The target is a bacterial plasmid stabilization protein, or possibly one domain of it. Its binding site spans helices and strands, mixing hydrophobic side chains with charged ones, many of them acidic.

Target sequence: MQVEFLEKFNRDLEKISNNVLKSALVKVIERIEKANSIFEISNVKKLSGHKSAYRIRIGDYRVGIFIDGDFIQFGRIAHRKDIYKIFP

The binder is a 119-residue nanobody, starting as: EVQLVESGGGLVQPGGSLTLSCAASGFTVSYSYMAWYRQAPGKKRELVAGIIIVDIAYYMDSVKGRFTISRDNAKNSVYLQMNSLRAEDTAVYYCATSRTDEGIRSWVWGQGTLVTVSS

The two are predicted to dock like this:
């Protein structure tokens, strides 16, 4: 699948100084690039009430994504206690 | 106008090295998703490497440890350092970026640069 990185995701990521998170994010991006379906990605949950919104768990962080055709749009990234305030 | 111009392709022997360059105009690479793709004869175009903000880079499995993507914000350019080249790396290499403008997604591609790995 192809990936996109939305402006708010880039701004969220810029504020995070956690190198372990950044390494784990690389692994998730690589799995998504190889995958034929989002269901091949572990730790993914579809968000109720939204047609195309999903959340990926990476340790204490959450990545909010949208699925748009063949694209996985990285929308937001935040700590698990904060993601629900900003995503979707 | 957004444009990407690749250079640095050529003929190289197995085990050799090449550096591909991608000069961008009409936008700033420092805040953009940039990627290298390649297309071998008779095959589909495939991702080689990508780089996002804060210089987080990722690679397809077959090139890990041999290829390095990098960015030079001062020159508004992206590079692909290719080491330990193999015959299977023979392809046209494309620089690309994904843009969203008023909700419309588009990919901008360069013209491509040919890399031939042959003894």
């Amino acid at each position: 699948m192809q990936v996109e990185f939305l402006e708010k995701f880039n701004r969220d990521l810029e504020k995070i100084s956690n190198n372990v998170l950044k390494s784990a994010l690389v692994k998730v991006i690589e799995r998504i690039e190889k995958a034929n379906s989002i269901f091949e990605i572990s730790n993914v949950k579809k968000l109720s009430g939204h047609k195309s919104a999903y959340r990926i768990r990476i340790g204490d962080y959450r990545v909010g994504i949208f699925i748009d055709g063949d694209f996985i749009q990285f929308g937001r990234i935040a700590h698990r206690k904060d993601i629900y305030k900003i995503f979707p | 106008e957004v444009q990407l111009v690749e250079s640095g392709g050529g003929l190289v022997q197995p085990g050799g090295s090449l550096t591909l360059s991608c000069a961008a105009s009409g936008f700033t690479v420092s805040y953009s998703y940039m990627a290298w793709y390649r297309q071998a004869p008779g095959k589909k175009r495939e991702l080689v490497a990508g780089i996002i903000i804060v210089d987080i880079a990722y690679y397809m499995d077959s090139v890990k440890g041999r290829f390095t993507i990098s960015r030079d914000n001062a020159k508004n350019s992206v590079y692909l350092q290719m080491n330990s080249l193999r015959a299977e790396d023979t392809a046209v290499y494309y620089c690309a970026t994904s843009r969203t403008d008023e909700g419309i997604r588009s990919w901008v591609w360069g013209q491509g640069t040919l890399v031939t790995v042959s003894s």

Numbering runs sequentially along each chain, not by an antibody scheme. All structures and binding effects here, however plausible, are computed rather than measured. Each trial changes binder residues in the reference, the best design so far.

Q: What is the verdict on Y58K with R105Y: tighter, looser or the same?

A: Much looser, by prediction. In the reference, binder Y58 in CDR2 lies against target I29, E30 and E33, hydrogen-bonding to the last, while binder R105 in CDR3 forms salt bridges with target E4 and D68. The variant cannot be placed reliably, and this trial alone cannot separate the changes.

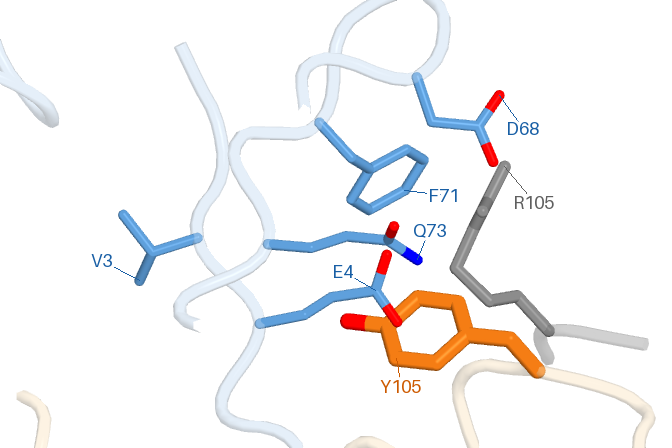
R105Y is overlaid on the earlier pose near target E4, D68 and F71, with the old side chain gray, the new orange and target residues blue. Dashes in these pictures mark polar contacts in a single prediction; a bond that most other predictions lack is treated as absent in the text.

Q: Is Y31L with Y58E worth synthesizing for tighter binding?

A: No, it is expected to bind far worse. Binder Y31 in CDR1 only grazes the target, whereas Y58E would put a negative charge beside target E30 and E33. Repulsion is plausible, but there is no dependable model to check.

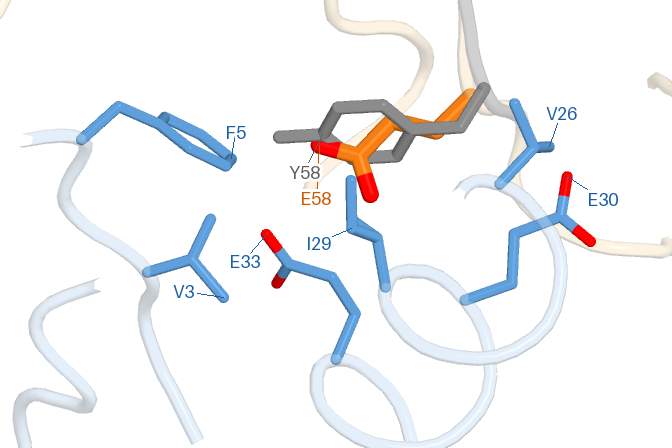
Y58E is overlaid on the earlier pose near target I29, E30 and E33.

Q: Does Y33I with Y58V gain or lose affinity?

A: It loses much of its predicted affinity. Binder Y33 rests on target F5 in the reference, so two contacting rings give way to smaller branched side chains. These may reach too little of the surface, though the variant's pose is uncertain.

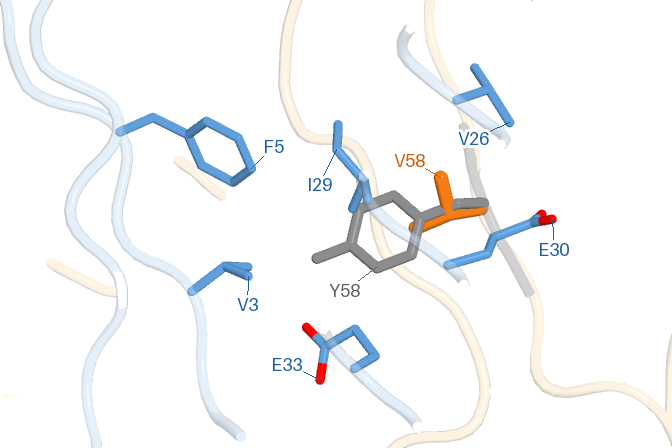
Y58V is overlaid on the earlier pose near target F5, I29 and E30.

Q: True or false: R105Y alone changes binding very little?

A: True, as modelled, and the reference stays. The binder gives up salt bridges to target E4 and D68 and contact with F71, while the tyrosine meets target L6. Those bridges appear dispensable, which points to Y58K as the likelier problem in the first trial.

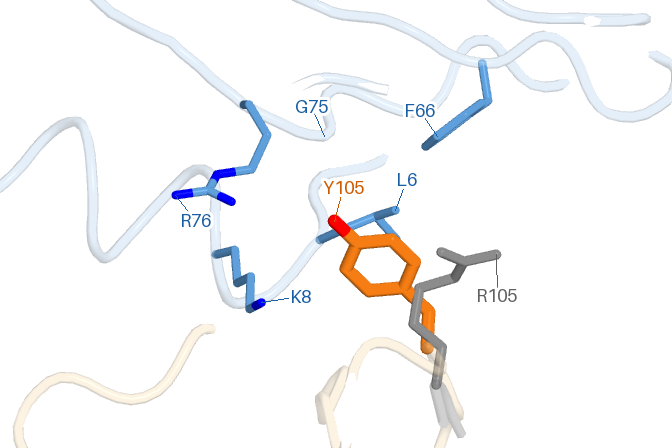
R105Y appears near target L6, F66 and R76, with the old binder overlaid on the new pose.

Q: Is binding diminished by Y58F?

A: No, predicted binding is greatly enhanced, and this becomes the reference. Without its hydroxyl, the ring loses the hydrogen bond to target E33 but reaches target V3 and F5 while keeping I29 and E30. This largely hydrophobic patch seems to suit a nonpolar ring better.

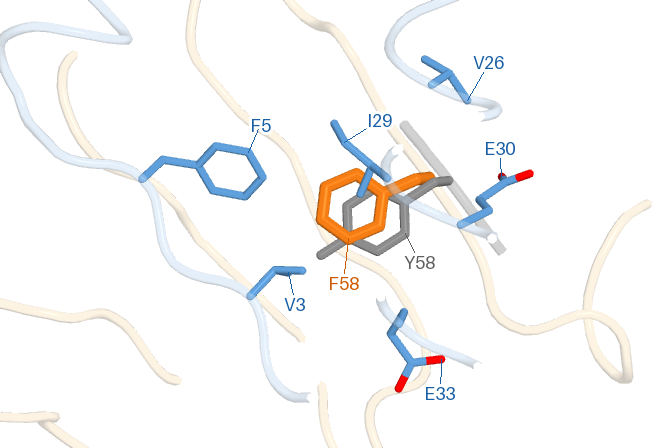
Y58F is shown among target V3, F5, I29, E30 and E33.

Q: Does the Y59A variant bind more tightly than the reference?

A: No, computed binding is weaker. Binder position 59 loses its backbone hydrogen bond to target E30, and binder F58 loses contact with target V3, F5 and E30. Alanine has the same backbone, so the tyrosine side chain probably helps hold this stretch in place.

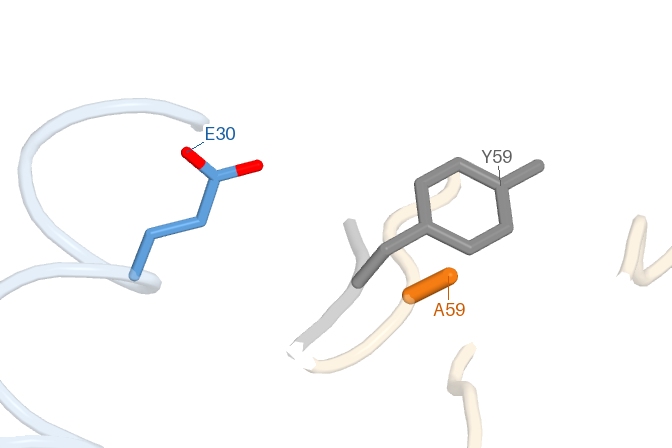
Y59A is shown beside target E30.

Q: Is binding tighter, looser or the same with I56Y and A57T?

A: Far looser in the prediction. Binder Y56 keeps target L13 and K22 and adds L25 and V26, while binder position 57 still only skims target V26. However, binder F58 leaves target V3 and F5, and binder D61 nears the like charge of target E30. Added bulk may displace the binder, though neither change is isolated.

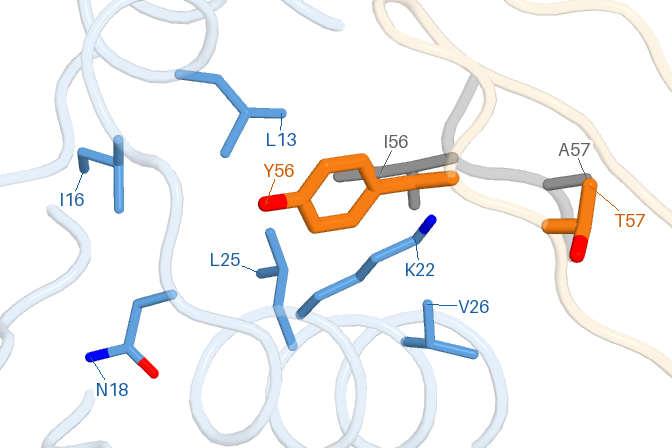
I56Y and A57T are shown with target L13, K22, L25 and V26.

Q: Is A57F worth making if the goal is tighter binding?

A: No, it is predicted to bind worse. Like the alanine, the phenylalanine hardly reaches target V26, so its larger surface adds no packing. The contacts do not explain the decline.

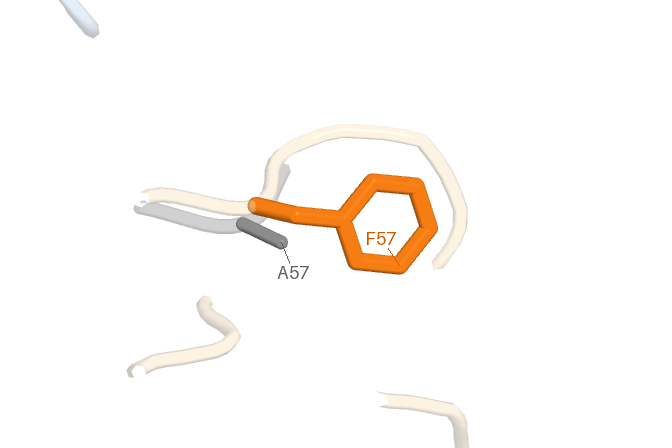
A57F is shown with no target residue close enough to draw.

Q: What happens to affinity with Y33V and I56L?

A: Modelled affinity falls sharply, and no trustworthy pose emerges. In the reference, binder Y33 covers target E4 and F5, and binder I56 meets target L13 and K22. Losing the ring, altering the branching at position 56, or both could be responsible.

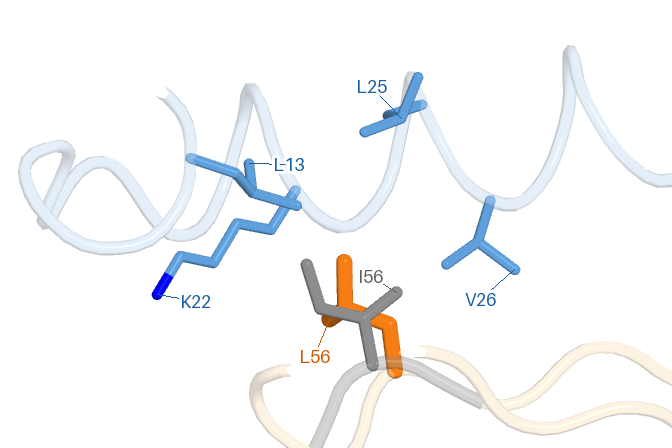
I56L is shown near target L13, K22, L25 and V26.

Q: True or false: I52Y makes little difference to binding?

A: False; predicted binding deteriorates badly. Binder I52 sits against hydrophobic target F5 and L13. A larger ring with a polar tip may not fit there, although the variant cannot be positioned with confidence.

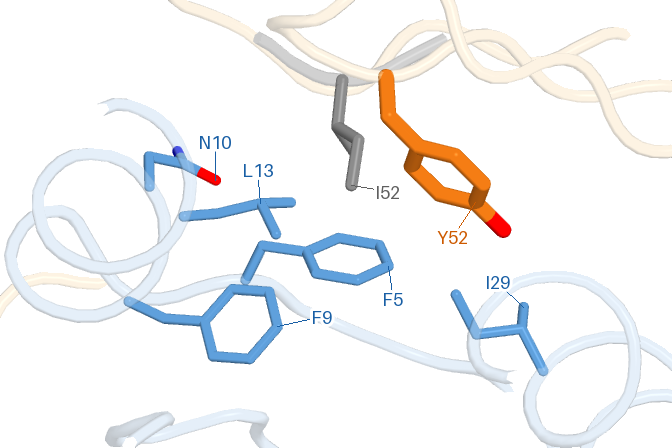
I52Y is shown near target F5, F9 and L13.

Q: Does I53V diminish binding?

A: No, computed binding is enhanced, and the change joins Y58F in the reference. Binder I53 contacts only target N10 in the preceding reference, whereas V53 meets N10, L13 and E14. Binder W107 also gains contact with target Q2. Removing one carbon may let the loop settle closer to the helix.

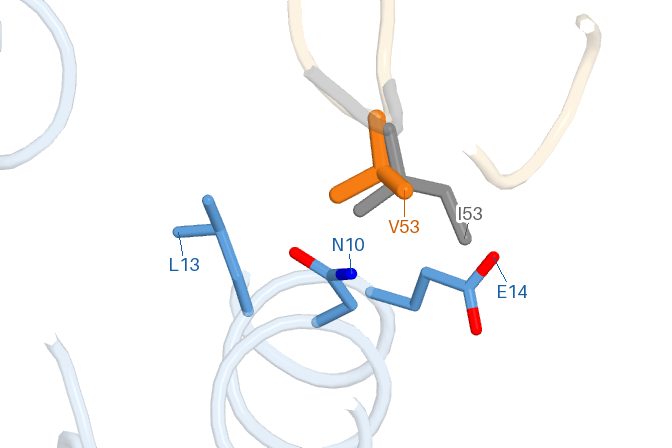
I53V is shown against target N10, L13 and E14.

Q: Does F58S make the binder hold the target more tightly?

A: No, binding is expected to be much weaker. Serine touches target E30 and hydrogen-bonds to E33, but abandons target V3, F5 and I29. Binder W107 also loses its hold on target Q2 and E4. Again, hydrophobic coverage at position 58 seems worth more than that hydrogen bond.

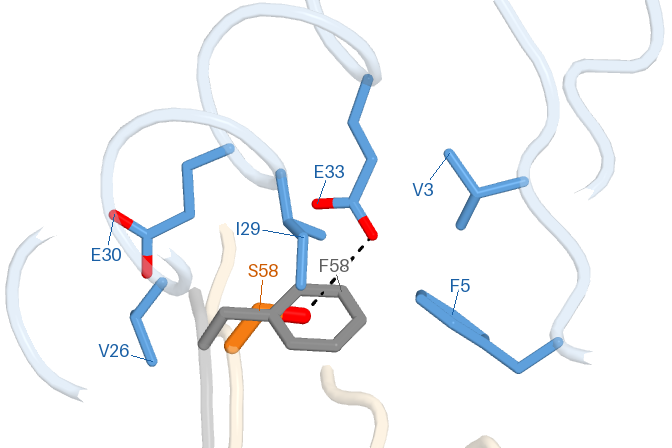
F58S is shown among target V3, F5, I29, E30 and E33.

Q: What is the verdict on V54L with R105G?

A: Tighter, by prediction, and both changes enter the reference. Binder L54 contacts target E14, as valine does. Glycine trades the arginine's salt bridges for a backbone hydrogen bond to target E4, while binder S98 and T100 settle against target E4 and binder I104 against target D68. A more pliable CDR3 may fit closer, but the credit belongs to the pair.

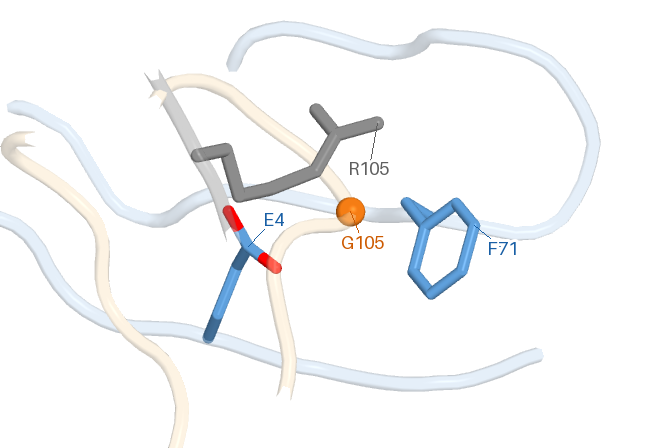
R105G appears near target E4 and F71, with the old binder overlaid on the new pose.

Q: Would Y59A with W107F be worth synthesizing for higher affinity?

A: No, it is modelled to bind worse. Binder F107 keeps target Q2 and F71 but lacks tryptophan's ring NH, and the hydrogen bond to target E4 disappears. Binder A59 again loses the backbone bond to target E30. Since Y59A is unfavorable alone, the cost of W107F is unclear.

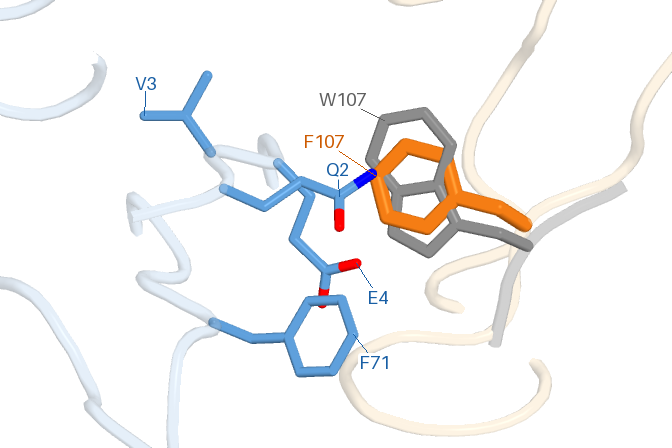
W107F is shown near target Q2, E4 and F71.

Q: Does Y31H gain or lose affinity?

A: Neither; predicted affinity is conserved, and the reference stays. Histidine keeps the backbone hydrogen bond to target N10 and adds a hydrogen bond to target E14. The new bond may merely replace interactions with water.

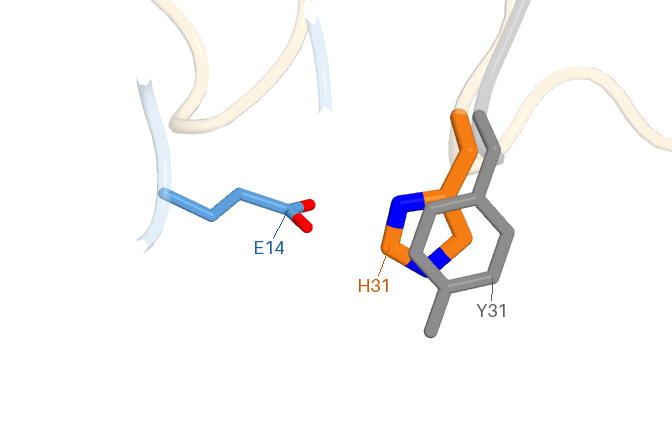
Y31H is shown beside target E14.

Q: True or false: T100V leaves binding much as it is?

A: True in the computation, and the change is not kept. Both side chains lie against target E4 and L6, and binder W107 gains some contact with target E4. Threonine and valine have similar shapes, suggesting that the hydroxyl matters little here.

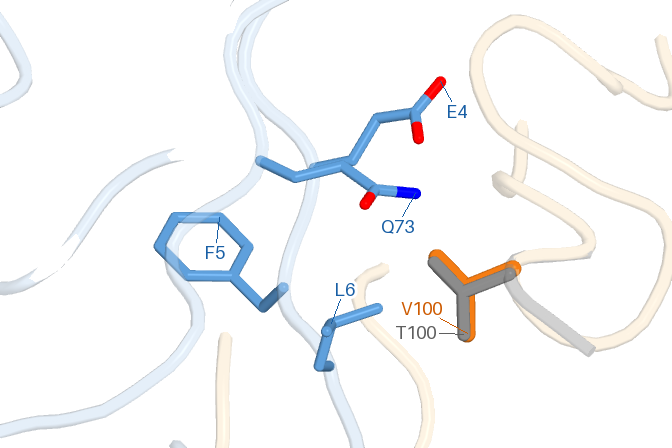
T100V is shown near target E4, F5, L6 and Q73.

Q: Which design ranks best overall?

A: The one carrying I53V, V54L, Y58F and R105G, which is predicted to bind far better than the start, with a confidently modelled interface.

Its sequence is: EVQLVESGGGLVQPGGSLTLSCAASGFTVSYSYMAWYRQAPGKKRELVAGIIVLDIAFYMDSVKGRFTISRDNAKNSVYLQMNSLRAEDTAVYYCATSRTDEGIGSWVWGQGTLVTVSS

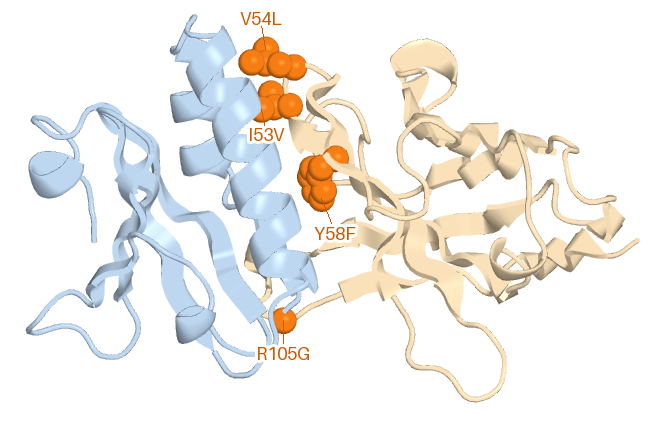
The final complex shows the target in pale blue and the binder in pale orange, with side chains that differ from the start as orange spheres.

Q: What does this target want from a binder?

A: The predictions favor a closely fitted hydrophobic CDR2. The clearest preference is phenylalanine at binder position 58, over target F5, I29 and E30, with binder Y59 apparently supporting it. Aliphatic binder residues I52, V53, L54 and I56 cover target F5, N10, L13, E14 and K22.

On the target's strands, the favored design keeps aromatic binder Y33 and W107, and has glycine at 105, a change tested only alongside V54L. Binder D61 and K64 form salt bridges with target K34 and E30, though their value is untested. Binder positions 31 and 100 tolerate histidine and valine, respectively.

The predictions argue against small or charged residues at binder position 58, alanine at 59, and bulky rings at 52, 57 and possibly 56. They give no reason to sacrifice hydrophobic fit for an extra hydrogen bond or salt bridge.